The target is a phosphopantetheine-binding protein from Pseudomonas.

Target sequence: MQELNGGTQDTYERFLAVLQSFNQQGSQLLPDTYLTAIGIDSLTTISLLVELEVQLGIVIADEQLSADMFDTVQTLWNAIERQVL

Starting nanobody, numbered sequentially along the chain: QVQLVESGGGLVQAGGSLRLSCAASGSNFRFEVMGWYRQAPGKQREVVATSEEDGSTTYADSVKGRFTISRDNDKNTVDLQMNNLKPEDTADYYCRALNIDDDFWFELYWGQGTQVTVSS

Modelled complex:
Amino acid sequence: MQELNGGTQDTYERFLAVLQSFNQQGSQLLPDTYLTAIGIDSLTTISLLVELEVQLGIVIADEQLSADMFDTVQTLWNAIERQVL
Amino acid sequence: QVQLVESGGGLVQAGGSLRLSCAASGSNFRFEVMGWYRQAPGKQREVVATSEEDGSTTYADSVKGRFTISRDNDKNTVDLQMNNLKPEDTADYYCRALNIDDDFWFELYWGQGTQVTVSS
Repeated sequence: MQELNGGTQDTYERFLAVLQSFNQQGSQLLPDTYLTAIGIDSLTTISLLVELEVQLGIVIADEQLSADMFDTVQTLWNAIERQVL
Repeated sequence: QVQLVESGGGLVQAGGSLRLSCAASGSNFRFEVMGWYRQAPGKQREVVATSEEDGSTTYADSVKGRFTISRDNDKNTVDLQMNNLKPEDTADYYCRALNIDDDFWFELYWGQGTQVTVSS
């Protein structure tokens, strides 16, 4: 699979690293993996959001903040990608 | 209605200090996280520091060791002590308060901003 050079691929790798640091259950991080399967719940959702903002150097737009954003690895990345690009 | 009001901005010489304050009013609930963000001219807004209700804090790398966030949950206030200021710290500084309820509904509030200018 051919990835973009530089920014987007680097940001995706940082994104996965943040998710991995929250992965208390040791689950595989695939695009369709539910975030609850790695141990993310309502108590840790805000910690995850803030960590993503700090580590990726972004601020998530107000309109992106929704329950569906935190369903899976892919839905979370979709919201992040909009802020990077 | 919830309002966040920042204060404490101004003009300061490099190496100086400022203390920013943010007070939330009009809310009967505590915020899960409050924090300070900044936006320099021509740049995207970025996180500076956050404070969670449980006392956890985060800092952008560029401010670690120079800035200290502190929070008073009883007063719904969050302060940012900024020491050893640099021209690169020049920006509009915004307070943000964020909450999520049991149904995963986000409530997000921003202040109007307070300007900090650090002269060289």

Every structure and outcome here comes from a model's prediction, and none from an experiment.

## Mutant 1: CDR2 and CDR3

We begin with three swaps in the nanobody: Thr58Ser, Arg96Ile and Phe106Trp. Predicted affinity decreases sharply, and the starting design remains the current lead.

Originally, Thr58 rests on the target's Val54, Arg96 forms a salt bridge with its Glu53, and Phe106 lies against its Leu65, Ser66 and Phe70. The mutant has no reliable pose to inspect. Isoleucine cannot make that salt bridge, but any of the swaps could be responsible.

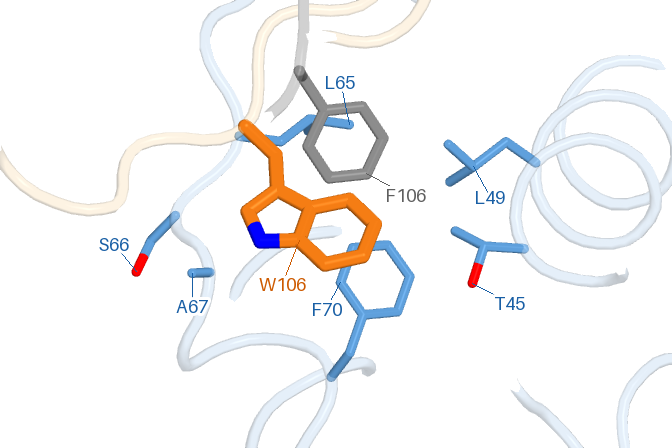
Phe106Trp near the target's Leu65, Ser66 and Phe70, with the old side chain gray, the new one orange and target residues blue. Here and below, any dashes link polar atoms that lie close in one sampled model; the text counts only contacts that most of the models share.

## Mutant 2: along CDR3

Next come Arg96Lys, Leu98Asn and Leu108Asp. Together they are predicted to impair binding severely, so we discard them.

Again, the complex cannot be modelled with confidence. Lysine keeps arginine's charge, though with less reach. Asparagine replaces a hydrophobic contact with the target's Ile46, and aspartate puts a negative charge where Leu108 met the target's Asp62, which may cause repulsion.

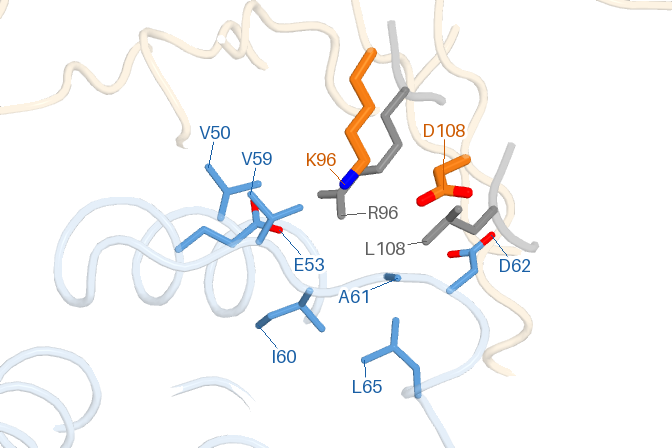
Leu108Asp and Arg96Lys near the target's Glu53, Asp62 and Leu65.

## Mutant 3: position 106

With Phe106Ile alone, in CDR3, predicted affinity is essentially unchanged, and the current lead stays.

Isoleucine keeps contact with the target's Leu65 and Phe70, trading Ser66 for Ile46. This hydrophobic patch apparently accepts a branched side chain as readily as an aromatic ring.

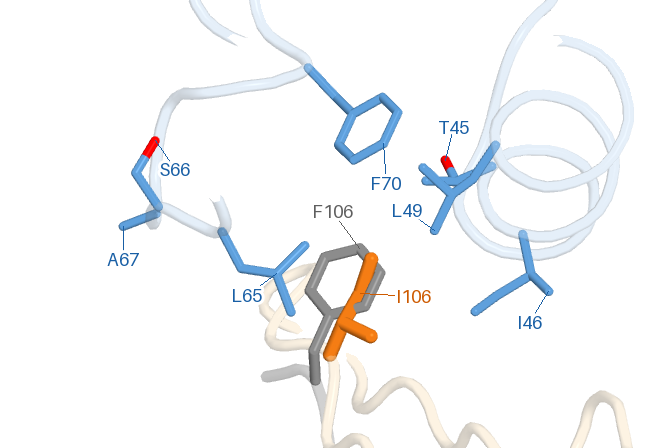
Phe106Ile among the target's Ile46, Leu65, Ser66 and Phe70.

## Mutant 4: position 33

Val33Thr, in CDR1, makes little difference to predicted binding and is not adopted.

Valine sits against the target's Ile46 and Val50, while the similarly shaped but more polar threonine only grazes them. The binder's Glu52 also loses its hydrogen bond and packing with the target's Ser47. These contacts seem to be dispensable here.

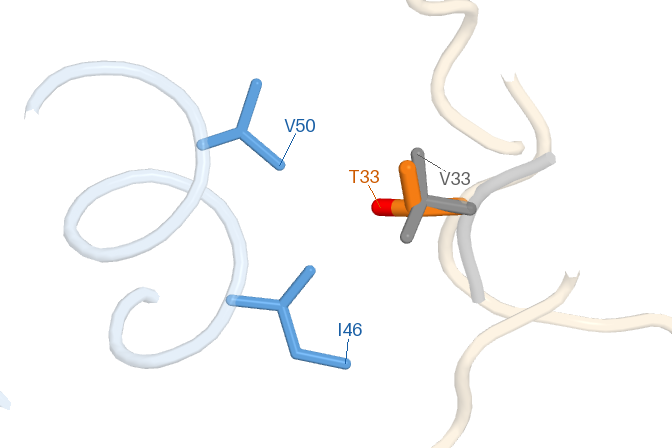
Val33Thr beside the target's Ile46 and Val50.

## Mutant 5: position 32

Now we reverse a charge in CDR1 with Glu32Lys. Predicted affinity increases, and this mutant becomes the current lead.

Both side chains lean on the target's Ile46, so the contacts don't explain the gain. The target is acidic overall, and removing a negative charge may ease longer-range repulsion.

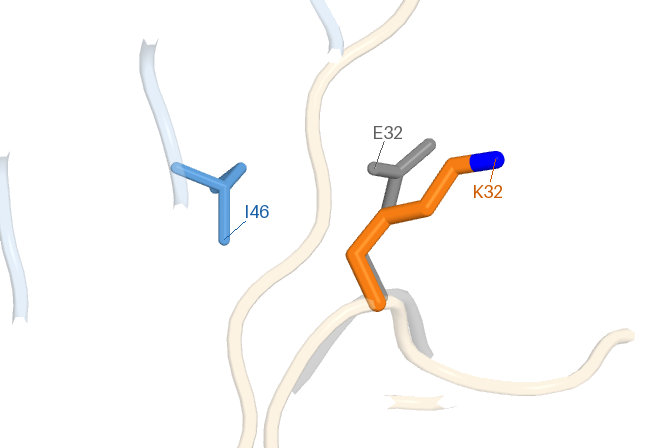
Glu32Lys next to the target's Ile46.

## Mutant 6: position 108

Leu108Ser, near the end of CDR3, is predicted to improve binding, and we carry it forward.

Leucine presses a hydrocarbon against the target's charged Asp62, whereas serine offers it a hydrogen bond. The binder's Arg96 also gains a salt bridge to Asp62. A small hydroxyl side chain probably suits this acid better and leaves the arginine room to reach it.

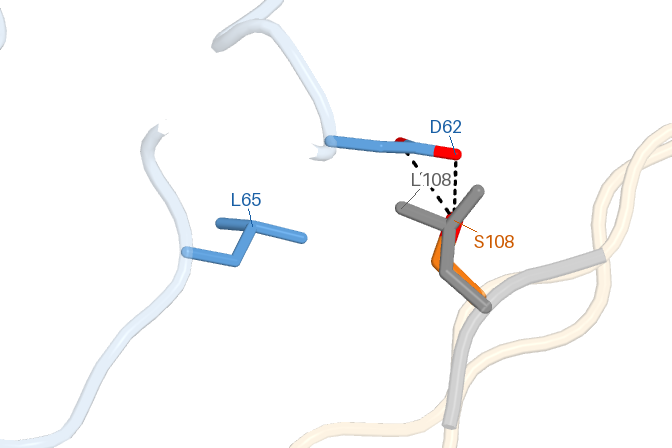
Leu108Ser near the target's Asp62 and Leu65.

## Mutant 7: positions 99, 101 and 106

We combine Asn99Ser, Asp101Glu and Phe106Ile, all in CDR3. Predicted affinity decreases, and we keep the current lead.

Position 99 only brushes the target's Ile46, before and after, and position 101 loses a faint contact with its Ser42. Ile106 meets the target's Ile46 and Phe70 but leaves Leu65 and Ser66. Since Phe106Ile was neutral alone, the other swaps or the combination may be the problem.

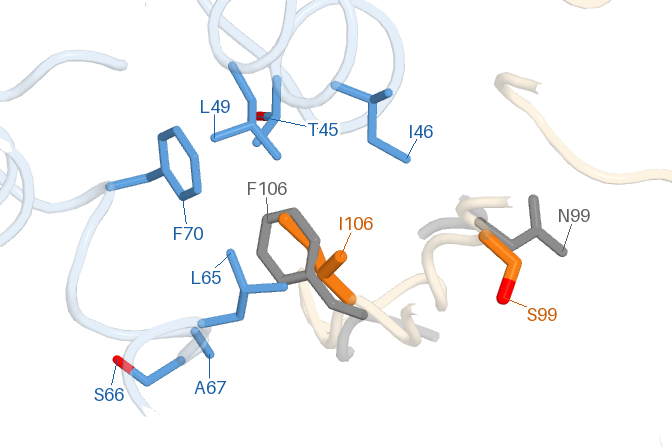
Phe106Ile and Asn99Ser near the target's Ile46, Leu65 and Phe70.

## Mutant 8: positions 98, 101 and 103

Leu98Ile, Asp101Tyr and Asp103Leu make CDR3 more hydrophobic. The set is predicted to impair binding and is dropped.

Ile98 skims the target's Ile46 and Leu49, losing leucine's light contact with Val50 and Leu65. Neither Tyr101 nor Leu103 settles on the target, so their nonpolar surface may go unused. Elsewhere, the binder's Thr58 reaches the target's Val50 and Arg96 hydrogen-bonds to the backbone of its Ile60, apparently without compensating.

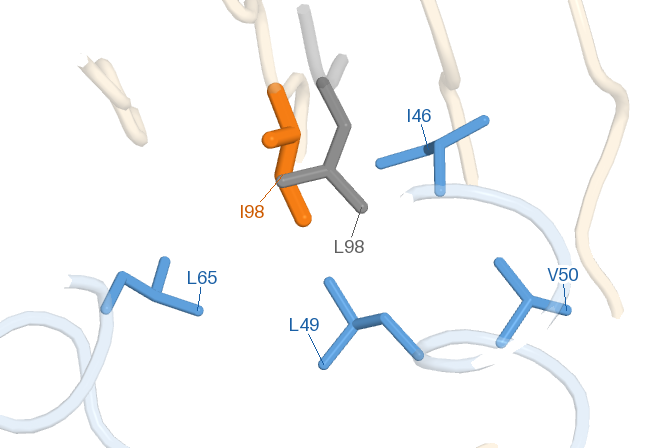
Leu98Ile near the target's Ile46, Leu49, Val50 and Leu65.

## Mutant 9: CDR1 and CDR3

Here we try Val33Asn, Phe104Gly and Phe106Ile. Predicted affinity increases, giving us a new current lead with all three.

Asn33 keeps the target's Ile46 but lets go of Val50. Phe104 covered the target's Asp41, Ser42, Thr45 and Ala67, while glycine merely brushes Ala67. Yet Ile106 now nestles among the target's Ile46, Leu49, Leu65 and Phe70, and the binder's Trp105 comes to rest on Ser66 and Ala67. Glycine may let the loop settle differently, though no swap can take sole credit.

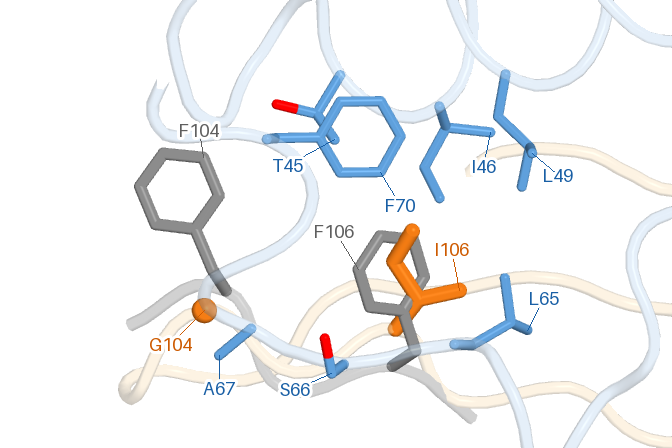
Phe106Ile and Phe104Gly near the target's Ile46, Leu49, Leu65, Ala67 and Phe70.

## Mutant 10: positions 33, 100 and 105

Asn33Glu, Ile100Leu and Trp105Asn together are predicted to impair binding. None is kept from this attempt.

Glu33 adds contact with the target's Val50, but places a charge against hydrophobic residues on an acidic protein, a plausible cost. Leu100 holds the target's Ser42 and Ile46 while losing Thr45. Asn105 exchanges tryptophan's packing for a hydrogen bond to the backbone of the target's Ala67.

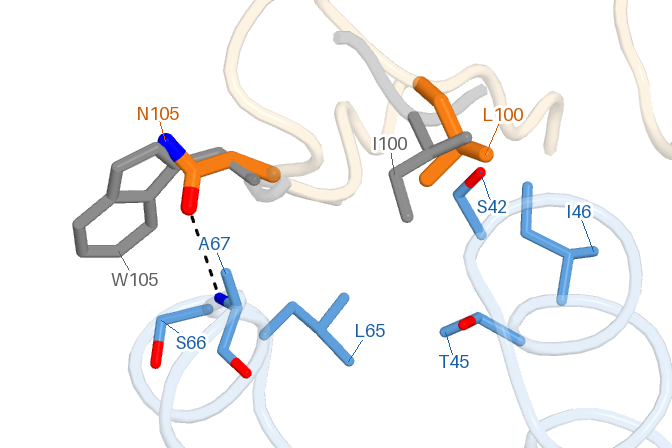
Ile100Leu and Trp105Asn near the target's Ser42, Thr45, Ile46, Ser66 and Ala67.

## Mutant 11: positions 58, 100 and 105

This mutant carries Thr58Leu in CDR2, with Ile100Leu and Trp105Gly in CDR3. Predicted affinity increases, and all three enter the current lead.

Threonine rested on the target's Val54, and the longer leucine extends along the helix to Val50 and Glu51 as well. Leu100 again gives up the target's Thr45. Gly105 retains only glancing contacts, but the binder's Ile106 gains a backbone-to-backbone hydrogen bond with the target's Leu65. Better helix coverage and a more pliable loop may both contribute.

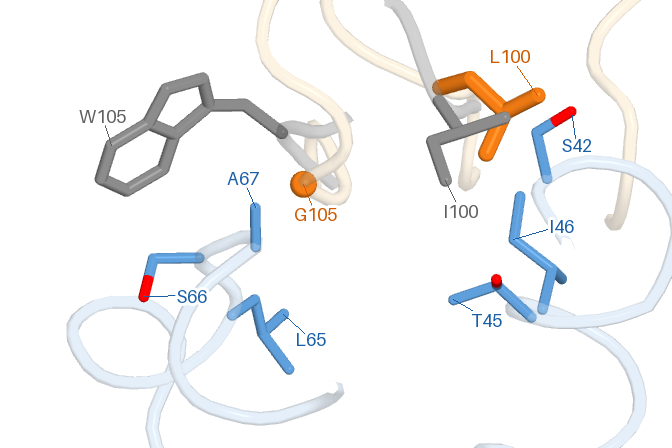
Ile100Leu and Trp105Gly near the target's Ser42, Ile46, Leu65, Ser66 and Ala67.

## Mutant 12: positions 50, 52 and 106

With Thr50Ile and Glu52Tyr in CDR2, plus Ile106Thr, predicted affinity decreases steeply. The current lead stands.

The binder's position 50 still meets the target's Val50, and Tyr52 trades a hydrogen bond to Ser47 for packing along that helix. Thr106 keeps only the target's Leu65, losing Thr45, Ile46, Leu49, Phe70 and the backbone hydrogen bond. The binder's Lys32 also leaves Ile46. Underfilling the hydrophobic patch is a likely cause, despite some new packing by the binder's Leu98 and Leu100.

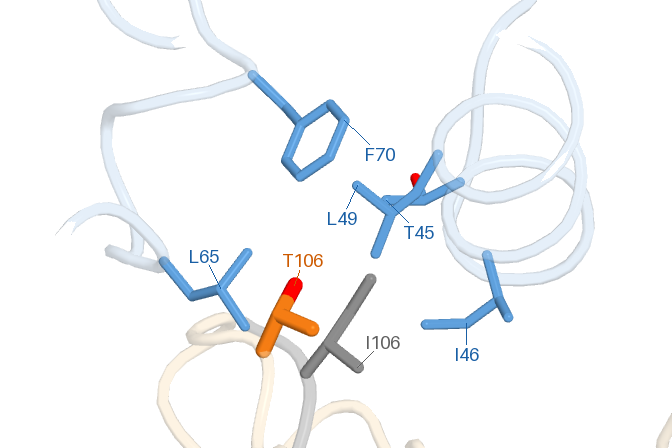
Ile106Thr among the target's Thr45, Ile46, Leu49, Leu65 and Phe70.

## Mutant 13: position 32

Lys32Ile leaves predicted affinity about where it was, so lysine stays.

Isoleucine touches the target's Ile46 just as lysine does. Because an uncharged residue serves about equally well, the earlier gain here probably owes more to removing glutamate than to adding a positive charge.

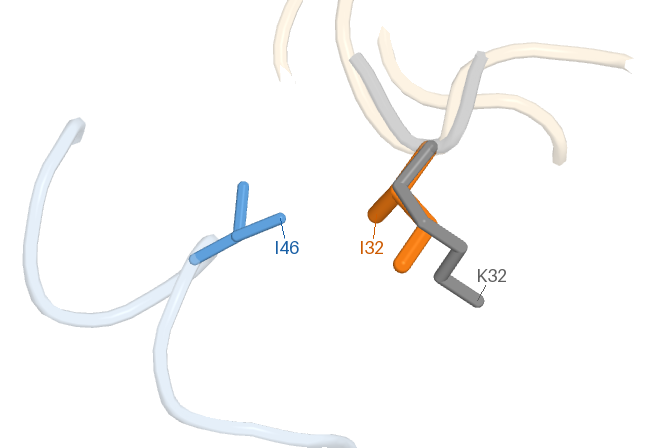
Lys32Ile next to the target's Ile46.

## Mutant 14: positions 104, 105 and 108

Gly104Leu, Gly105Asn and Ser108Arg enlarge three CDR3 residues. They are predicted to impair binding, and we set them aside.

Leu104 finds the target's Ser42, while Asn105 only skims Ala67. Arg108 forms a salt bridge with the target's Asp62, lies against Leu65 and hydrogen-bonds to the backbone of Ile60. However, the binder's Arg96 loses Asp62, Asn33 loses Ile46 and Ile106 loses Thr45. The new arginine may simply displace an existing partner, and replacing the glycines may constrain the loop.

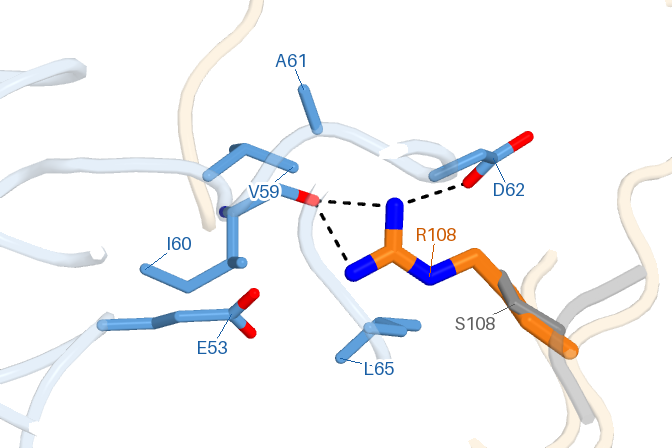
Ser108Arg near the target's Ile60, Asp62 and Leu65.

## Mutant 15: positions 98, 100 and 106

We turn to Leu98Ile, Leu100Ile and Ile106Lys. There is a large decrease in predicted affinity, so the current lead is unchanged.

Both new isoleucines keep the target's Ile46, with position 100 shifting from Ser42 to Leu43. Lys106 hydrogen-bonds to the target's Thr45 but loses Leu49 and the backbone bond to Leu65. Putting a charge among the target's Ile46, Leu65 and Phe70 is probably the main cost.

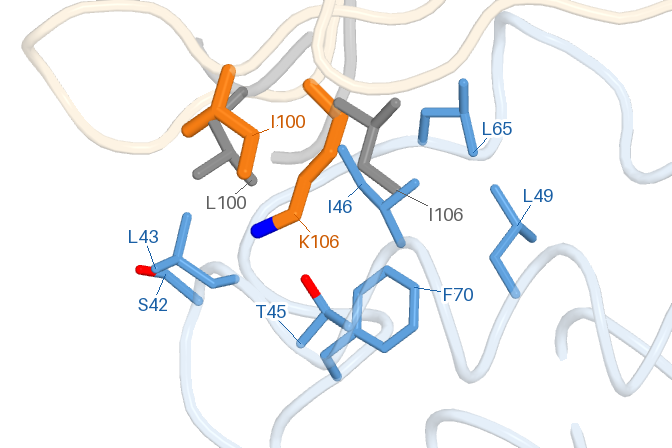
Ile106Lys and Leu100Ile near the target's Leu43, Thr45, Ile46, Leu65 and Phe70.

## Mutant 16: positions 96, 100 and 105

Arg96Leu, Leu100Ile and Gly105Lys are predicted to impair binding greatly, and are not carried forward.

No dependable pose emerges. In the current lead, Arg96 pairs with the target's Glu53 and Asp62, which leucine cannot do. Isoleucine at 100 served in earlier leads, so suspicion falls more on the lost arginine or the added bulk at 105.

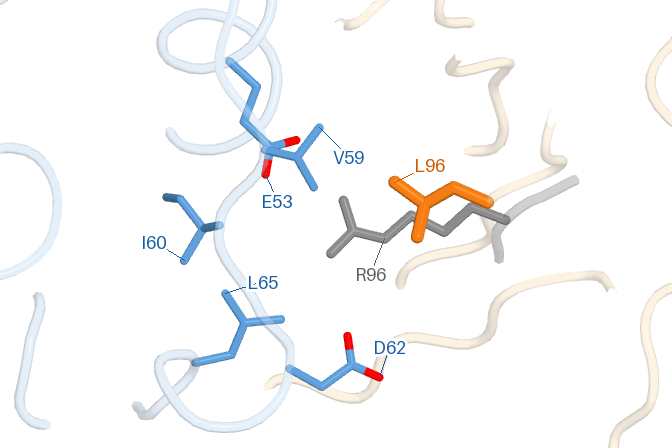
Arg96Leu near the target's Glu53 and Asp62.

## Mutant 17: positions 50, 58 and 96

Thr50Tyr, Leu58Tyr and Arg96His bring in three rings. Predicted affinity decreases drastically, and the current lead holds.

The mutant's placement is uncertain. The binder's Thr50 and Leu58 both sat against the target's Val50, where tyrosines might crowd each other. Histidine, shorter than arginine and mostly neutral, is unlikely to preserve the salt bridges.

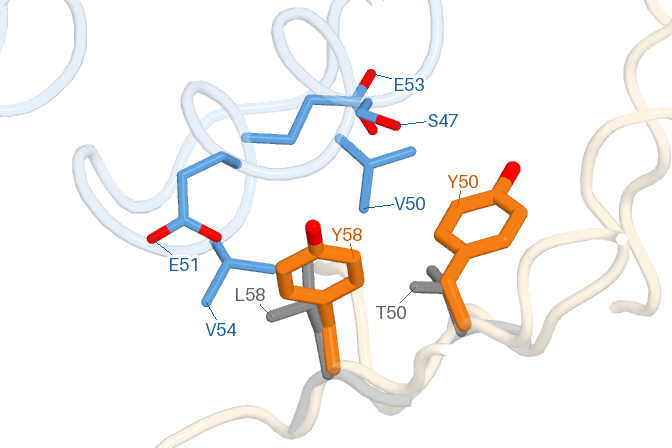
Leu58Tyr and Thr50Tyr along the target's Val50, Glu51 and Val54.

## Mutant 18: positions 59, 96 and 108

Tyr59Asp in CDR2 joins Arg96Tyr and Ser108Met. The combination is predicted to impair binding heavily, and we leave it behind.

The nanobody now sits differently. Its position 59 loses a faint contact with the target's Val54. Tyr96 lies on the target's Ile46, while Met108 meets Thr45 and Phe70 and makes a backbone hydrogen bond with Ala67. Both have left their acidic partners, suggesting that those polar contacts help set the orientation.

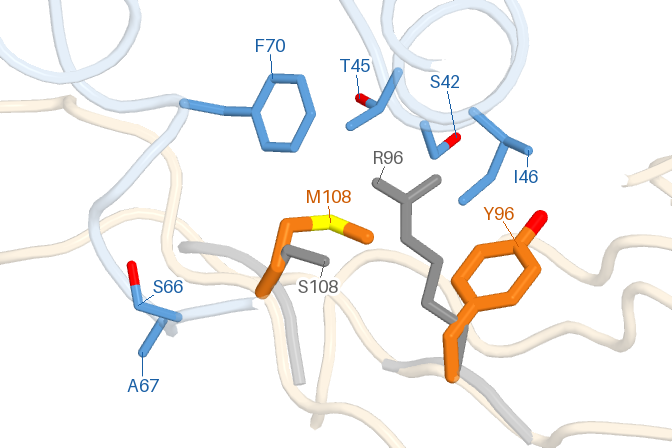
Ser108Met and Arg96Tyr near the target's Thr45, Ile46, Ala67 and Phe70, with the old binder laid onto the new pose.

## Mutant 19: positions 33, 98 and 100

With Asn33Arg, Leu98Ala and Leu100Phe, predicted affinity decreases markedly, a large loss that leaves the current lead in place.

All three original residues touch the target's Ile46, and the mutant yields no trustworthy pose. Shrinking one while enlarging the others may spoil the fit around that side chain, even with the binder's Arg96 intact.

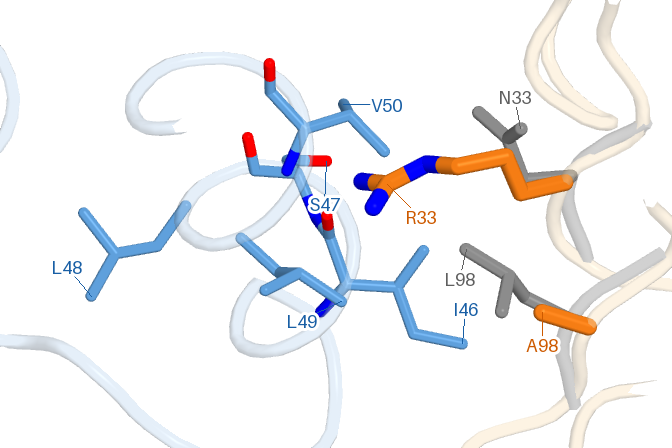
Asn33Arg and Leu98Ala near the target's Ile46 and Val50, with the mutant laid onto the earlier design's pose.

## What the target wants

The best design is mutant 11, with a confidently modelled interface and predicted affinity far above the start. It carries Glu32Lys, Val33Asn, Thr58Leu, Ile100Leu, Phe104Gly, Trp105Gly, Phe106Ile and Leu108Ser.

Final sequence: QVQLVESGGGLVQAGGSLRLSCAASGSNFRFKNMGWYRQAPGKQREVVATSEEDGSTLYADSVKGRFTISRDNDKNTVDLQMNNLKPEDTADYYCRALNLDDDGGIESYWGQGTQVTVSS

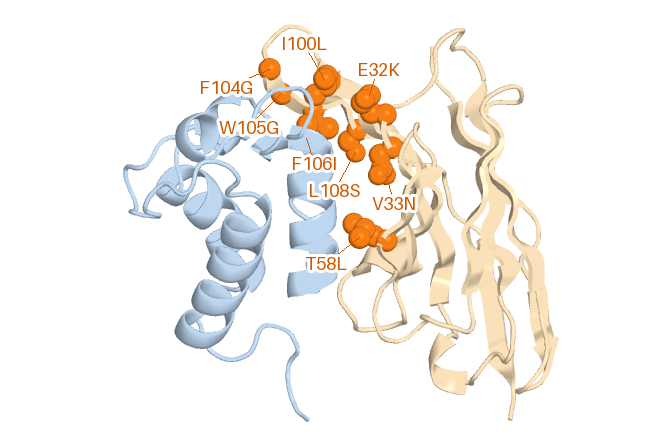
The final complex, with the target pale blue, the binder pale orange and side chains that differ from the start as orange spheres.

The predictions favor a substantial hydrophobic side chain at binder position 106, facing the target's Ile46, Leu49, Leu65 and Phe70. Leu98 and Leu100 help enclose Ile46, while Thr50 and Leu58 cover the helix around the target's Val50. The glycines at 104 and 105 may help this fit, though neither was tested alone.

For the target's Glu53 and Asp62, the predictions favor arginine at binder position 96 and a small hydrogen-bonding residue, serine, at 108. Every mutant replacing Arg96 fares far worse, although each carries other swaps too. The framework's Tyr37 and Trp110 hydrogen-bond to the same acids and, with Arg45, rest on the target's Val59.

The predictions argue against glutamate at binder position 32, where lysine or isoleucine serves. More tentatively, since the evidence comes from combined swaps, they discourage polar or charged residues at 106, bulk at 108, and large changes in size around the target's Ile46.